# How a nanobody meets a helical face of prephenate dehydrogenase

Target, prephenate dehydrogenase from Oceanospirillales (possibly one domain of it): MSEMTEAGISQATRQAVVDKLTDNMKQLYPLAQRADEELEMLKKQNKGKFSAIFQTGSPFAAESDRFLPYMVEAANELTALLKIDDEDFKPQLQELMQKIQLLHQVLQKFHAVTDEEAAQASSN

Starting binder, a nanobody: EVQLVESGGGLVQAGESLRLSCAASGSEVFVQLMGWYRQPPGKQREGVAAITFPLMEFYAESVKGRFAISKANAKNTVYLQMNSLRPEDTAVYYCKVLINNHYYWGQGTQVTVSS

Residues are numbered sequentially along each chain, not by an antibody scheme. The structures and the effects on binding described here are computed, not measured, so none of them is an experimental finding.

## Where does the binder sit?

Prephenate dehydrogenase belongs to the pathway that makes tyrosine. The modelled site is mostly helical. One part is greasy, with target residues L68, P69, V72 and A75, and T79 close by. Another is acidic, with target D36, E37 and E40. Target K26 and Y29 lie between the binder and a neighbouring stretch of helix.

In the starting design, CDR1 residues Q32 and L33 rest on target V72. From CDR2, A50 meets Y29, P54 meets T79, M56 reaches T22, M25 and A75, and F58 covers K26 and Y29. In CDR3, K96 forms salt bridges with E37 and E40, L98 and N101 lie against P69, and Y103 hydrogen-bonds to D36 while touching R66 and L68. Framework residues Y37 and W105 add contacts around Q33, E37 and E40. Binder R45 sits near target K44, a pairing of like charges.

## F53→L

What happens when the aromatic ring at CDR2 position 53 is exchanged for a smaller, branched greasy side chain?

Prediction: The mutant ranks worse, so F53 stays. Both F53 and L53 only graze target N76, and the listed contacts do not account for the drop. One inference is that another greasy side chain offers nothing to a polar neighbour such as N76.

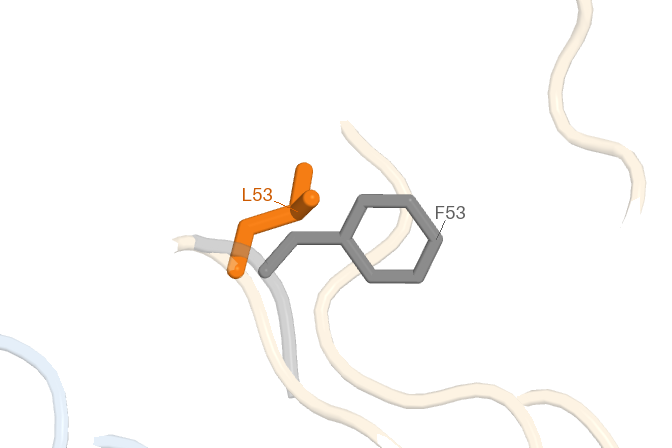
Close-up of F53→L, with the old side chain in gray and the new one in orange; target residues would be blue, but none is close enough to be drawn. In every panel, a dashed line is a polar contact in that particular model; the discussion ignores those that don't recur across predictions.

## T52→I

Next door, at CDR2 position 52, what does replacing a small polar threonine with a greasy isoleucine do?

Prediction: This substitution ranks better and is carried forward, making I52 part of the running best. T52 makes only light contact with target V72 and A75, whereas I52 packs firmly against both. The likely reason is that a larger, fully nonpolar side chain suits these two nonpolar residues.

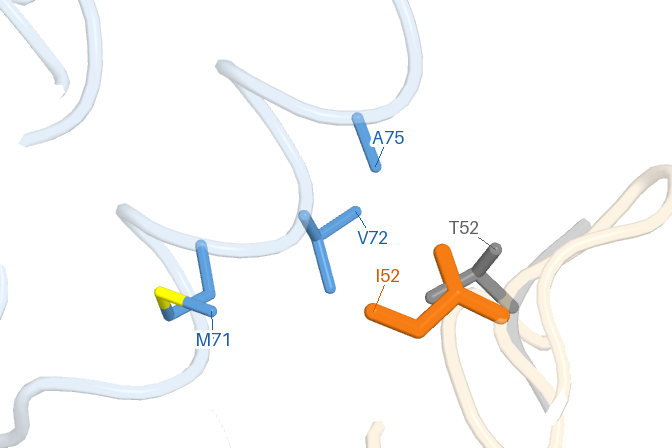
Close-up of T52→I with target residues M71, V72 and A75.

## I52→R

Could the same position carry a long, positively charged side chain instead?

Prediction: Far worse, and I52 is kept. The isoleucine's packing on target V72 and A75 has no counterpart here, because the model finds no reliable placement for the arginine mutant on the target. Placing a charge against nonpolar residues is a plausible cause.

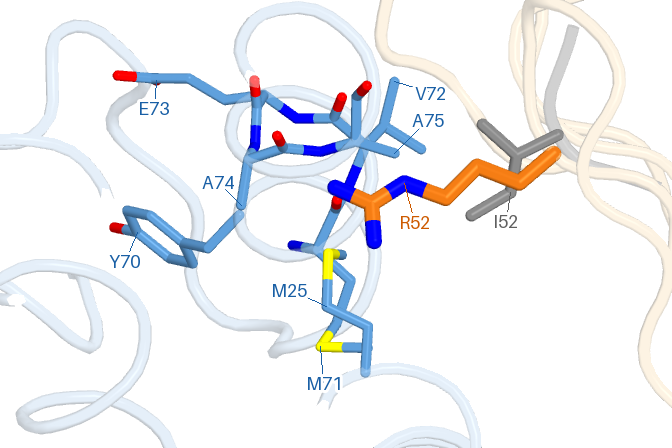
Close-up of I52→R, the variant laid onto the earlier design's pose, with target residues including M71, V72, E73 and A75.

## P54→E

Further along CDR2, what if the proline at position 54 becomes a negatively charged glutamate?

Prediction: The mutant ranks worse than the running best, and P54 remains. The proline packs on target T79; the glutamate holds no lasting contact with the target. Proline also stiffens the backbone, so the loop may lose some of its shape along with that contact.

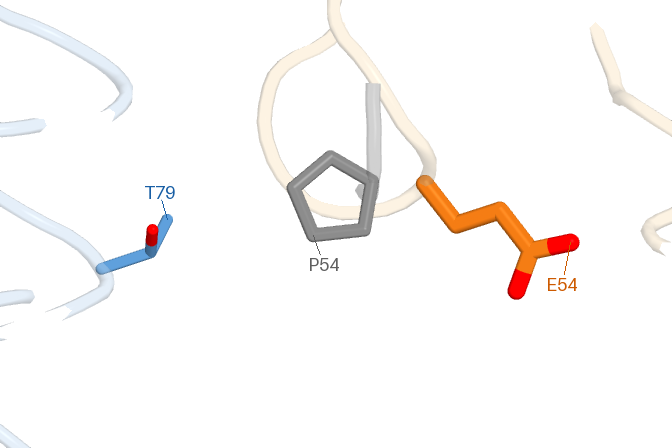
Close-up of P54→E with target residue T79.

## I52→V

How much does size matter at position 52, if isoleucine is trimmed to valine, which is just as greasy but one carbon shorter?

Prediction: Even this small trim ranks far worse, and I52 stays. V52 still packs on target V72 but no longer reaches A75. The shorter side chain probably leaves that part of the greasy contact unfilled, although the size of the drop seems large for one lost contact.

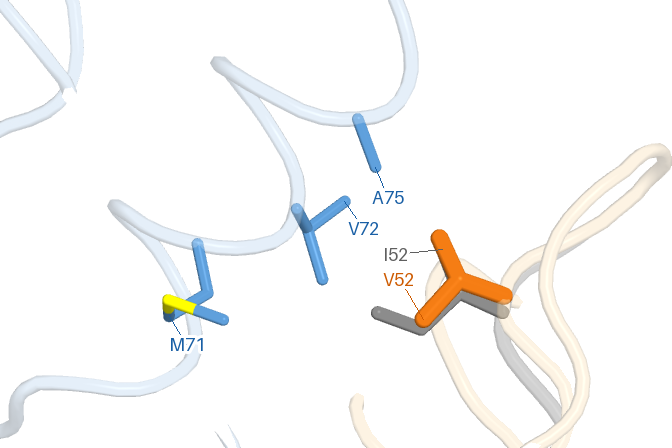
Close-up of I52→V with target residues M71, V72 and A75.

## P54→Y

Would a large aromatic side chain find something to hold at position 54?

Prediction: It ranks far worse, so the proline is retained. P54's packing on target T79 disappears, and Y54 settles on nothing in its place. Extra size does not make up for the loss, which again fits the idea that proline's stiffness matters to this loop.

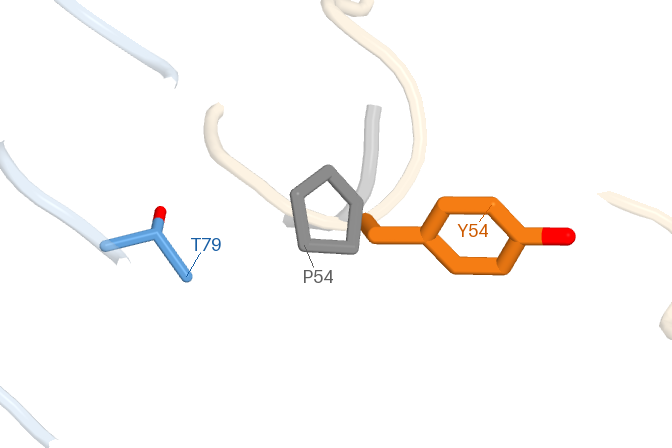
Close-up of P54→Y with target residue T79.

## P54→D

And a shorter acidic side chain, aspartate, at the same place?

Prediction: This mutant is worse as well, and P54 stays in the running best. D54 has no steady partner on the target. Its neighbours move in, with binder F53 now packing on target V72 and L55 on T79, yet the ranking still falls. Loss of the stiff proline remains a reasonable inference, and these new contacts evidently do not offset it.

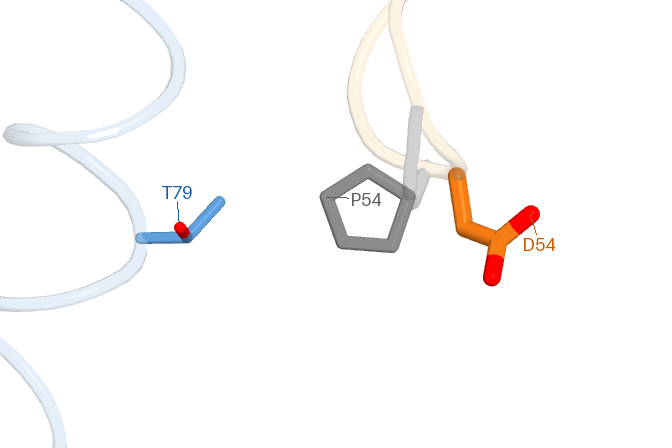
Close-up of P54→D with target residue T79.

## Y103→M

In CDR3, what follows from swapping the tyrosine at position 103 for a flexible, nonpolar methionine?

Prediction: The two rank about level, and Y103 is kept. The tyrosine's hydrogen bond to target D36 and its contact with R66 are gone, but M103 stays on L68 and adds P69. Binder L55 also gains packing on T79. Greasy contact may be compensating for the lost polar one.

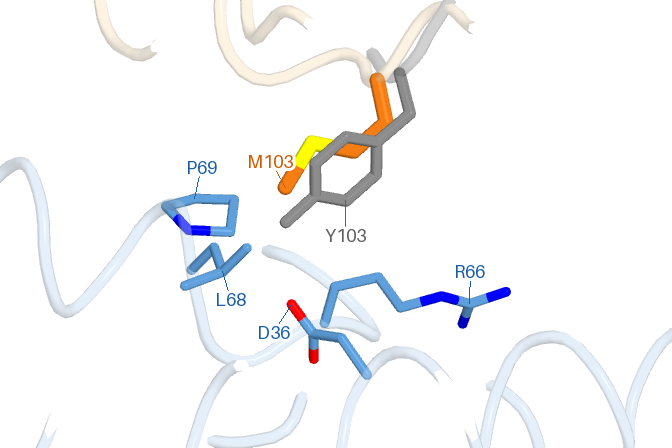
Close-up of Y103→M with target residues D36, R66, L68 and P69.

## E57→A

Does the acidic side chain at CDR2 position 57 matter, or can it be cut back to alanine?

Prediction: Hardly any change in rank, so E57 stays. Glutamate and alanine alike make only slight contact with target K26. Binder Y37 gains a hydrogen bond to target Q33, with no visible benefit. Despite the opposite charges of E57 and K26, the model shows no salt bridge to lose, which probably explains the indifference.

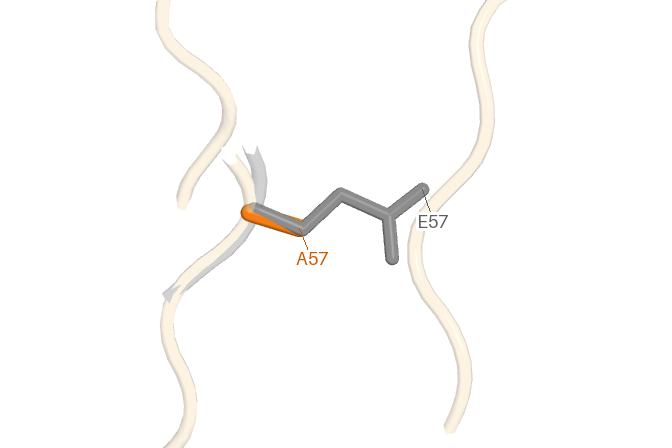
Close-up of E57→A, with no target residue close enough to be drawn.

## Y103→A

What if position 103 is cut back much further, to alanine?

Prediction: The mutant ranks better and becomes the running best, with A103 carried forward beside I52. This is surprising on contacts alone. The links from Y103 to target D36, R66 and L68 vanish, as do the salt bridges from binder K96 to E37 and E40. The one listed gain is binder M56 packing on target L78. Perhaps the large, polar tyrosine was costly to accommodate, but the contacts do not settle it.

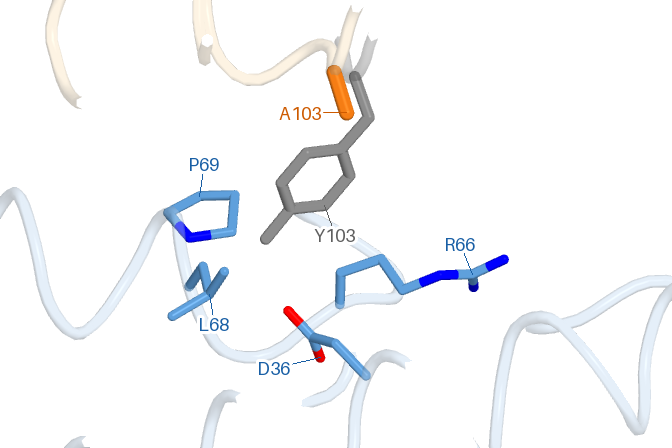
Close-up of Y103→A with target residues D36, R66, L68 and P69.

## F58→Y

At CDR2 position 58, what does adding a single hydroxyl to the phenylalanine ring do?

Prediction: Far worse, and F58 is kept. The phenylalanine covers target K26 and Y29; the tyrosine keeps Y29 but trades K26 for P30. Elsewhere, binder Y37 loses E37, and M56 loses A75 and L78. The added polar group may fit poorly in this packed spot, with the disturbance spreading to its neighbours.

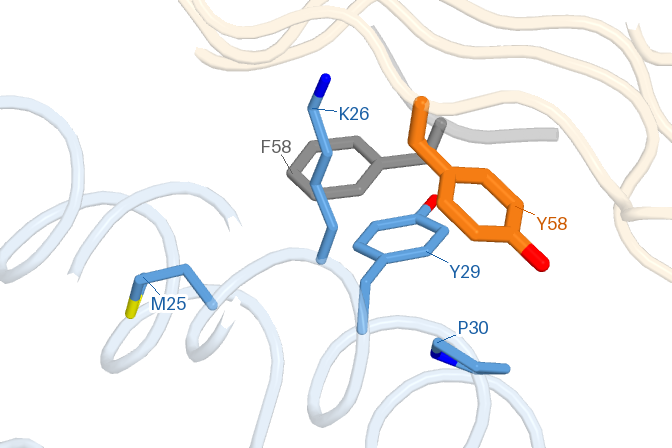
Close-up of F58→Y with target residues M25, K26, Y29 and P30.

## P54→A

In the running best, P54 no longer holds target T79. Is the proline now free to become alanine?

Prediction: No, the mutant ranks far worse, and P54 stays. Neither residue has a steady contact with the target, so contacts cannot explain the result. The backbone stiffness that proline provides and alanine lacks is the likeliest reason.

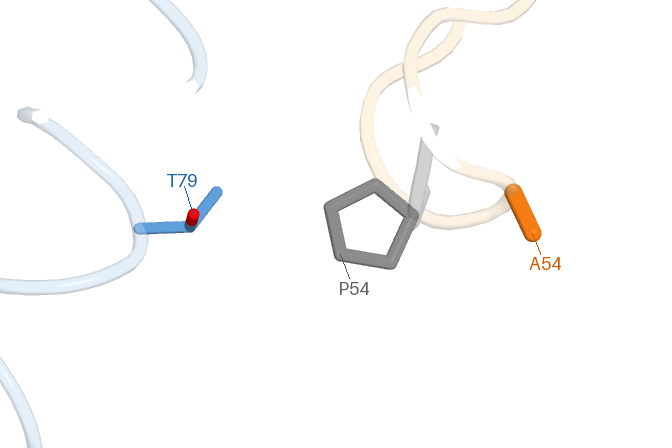
Close-up of P54→A with target residue T79.

## I52→K

Does lysine, slimmer than arginine but also positively charged, fare differently at position 52?

Prediction: It ranks far worse, and I52 remains. As with arginine, the model cannot place the mutant on the target with confidence, and the packing on V72 and A75 has no dependable replacement. A positive charge facing nonpolar side chains is again the probable problem.

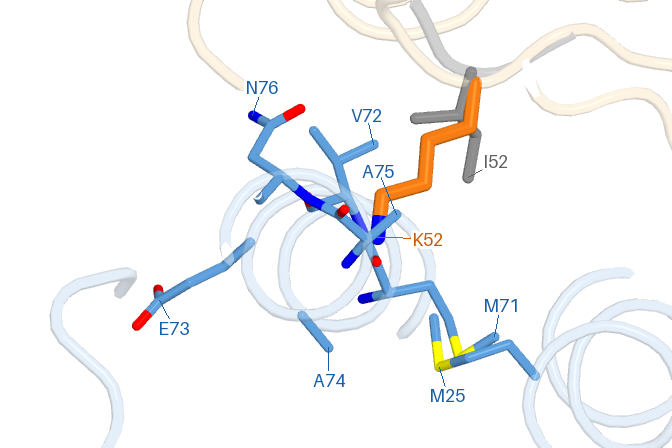
Close-up of I52→K, the variant laid onto the earlier design's pose, with target residues including M71, V72, E73, A75 and N76.

## L98→R

What about a positive charge in CDR3, with arginine in place of leucine at position 98?

Prediction: This substitution is far worse, and L98 is retained. The leucine packs on target L68 and P69, while the arginine mutant has no trustworthy placement. Target D36 is not far away, but any attraction to it does not rescue the design. Swapping a greasy side chain for a charged one beside L68 and P69 likely costs too much.

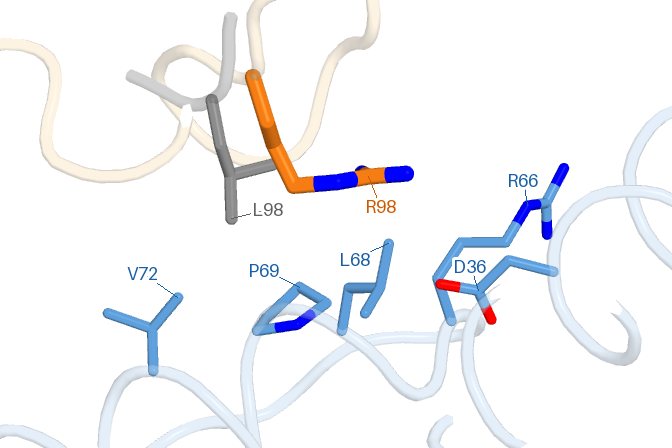
Close-up of L98→R with target residues D36, R66, L68, P69 and V72.

## F53→N

Back at CDR2 position 53, what does a small polar asparagine do in place of phenylalanine?

Prediction: Better, and N53 joins I52 and A103 in the running best. F53 only skims target N76; N53 hydrogen-bonds to both N76 and T79. Binder L55 also packs on T79, and W105 on E37. A polar side chain probably suits these polar neighbours more than a greasy one does.

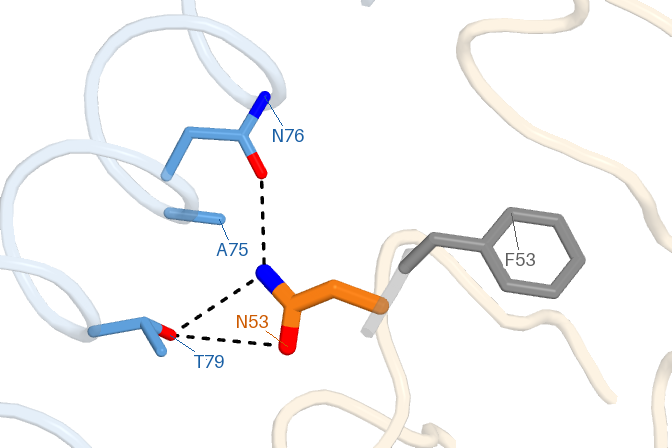
Close-up of F53→N with target residues A75, N76 and T79.

## I52→W

If valine is too small at position 52, does a much larger greasy side chain, tryptophan, do better than isoleucine?

Prediction: The mutant ranks far worse, leaving I52 in place. W52 keeps target A75 and picks up Y29, but gives up V72. Binder L33 also loses V72, and Y37 exchanges its packing on E37 for a hydrogen bond to Y29, while F58 gains P30. The bulky ring system probably pushes the surrounding contacts out of place.

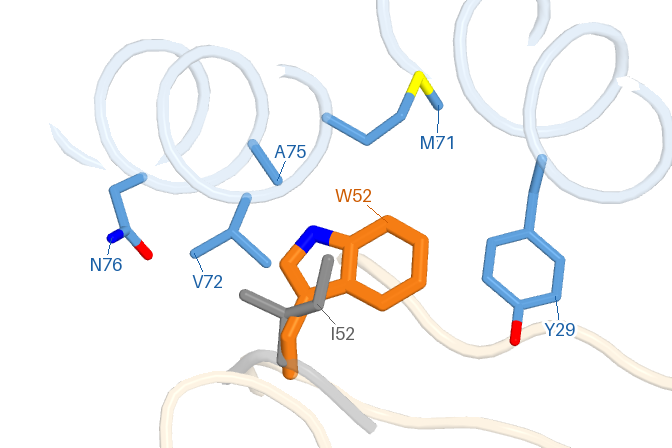
Close-up of I52→W with target residues Y29, M71, V72, A75 and N76.

## Which design comes out on top?

The best design is the one carrying T52→I, Y103→A and F53→N. It is predicted to rank far better than the start, with a confidently modelled interface. In it, binder R45 forms a salt bridge with target E37.

Final binder: EVQLVESGGGLVQAGESLRLSCAASGSEVFVQLMGWYRQPPGKQREGVAAIINPLMEFYAESVKGRFAISKANAKNTVYLQMNSLRPEDTAVYYCKVLINNHAYWGQGTQVTVSS

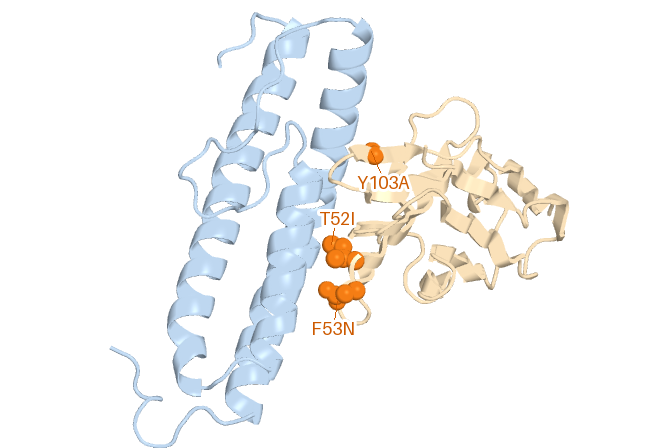
The whole final complex, with the target in pale blue, the binder in pale orange, and the side chains that differ from the start as orange spheres.

## What does this target want from a binder?

The predictions favor a closely fitted greasy contact at position 52, facing target V72 and A75. Isoleucine is the best residue tried there: threonine and valine make less of the site, tryptophan disrupts it, and arginine and lysine lose the modelled pose.

At position 53, they favor a small polar side chain able to hydrogen-bond with target N76 and T79. Position 54 is best left as proline, since every replacement ranks lower whether or not the proline touches the target. Its value may lie in shaping the loop, though that is an inference.

Phenylalanine is favored at position 58, over target K26 and Y29, where even one added hydroxyl is costly. Leucine is favored at position 98, against L68 and P69, where arginine should be avoided.

Position 103 needs no large side chain, and alanine ranks best there, for reasons the contacts leave open. Position 57 appears tolerant of change. Binder L33, A50, M56 and N101 also line the final interface, as do Y37, R45 and W105 near the acidic E37, but none of these was varied, so their individual worth is unknown.

Two broader cautions follow. A design can rank better after losing hydrogen bonds and salt bridges, so counting contacts is a poor guide by itself. And on the greasy part of this surface, the predictions favor matching size closely and keeping positive charge away.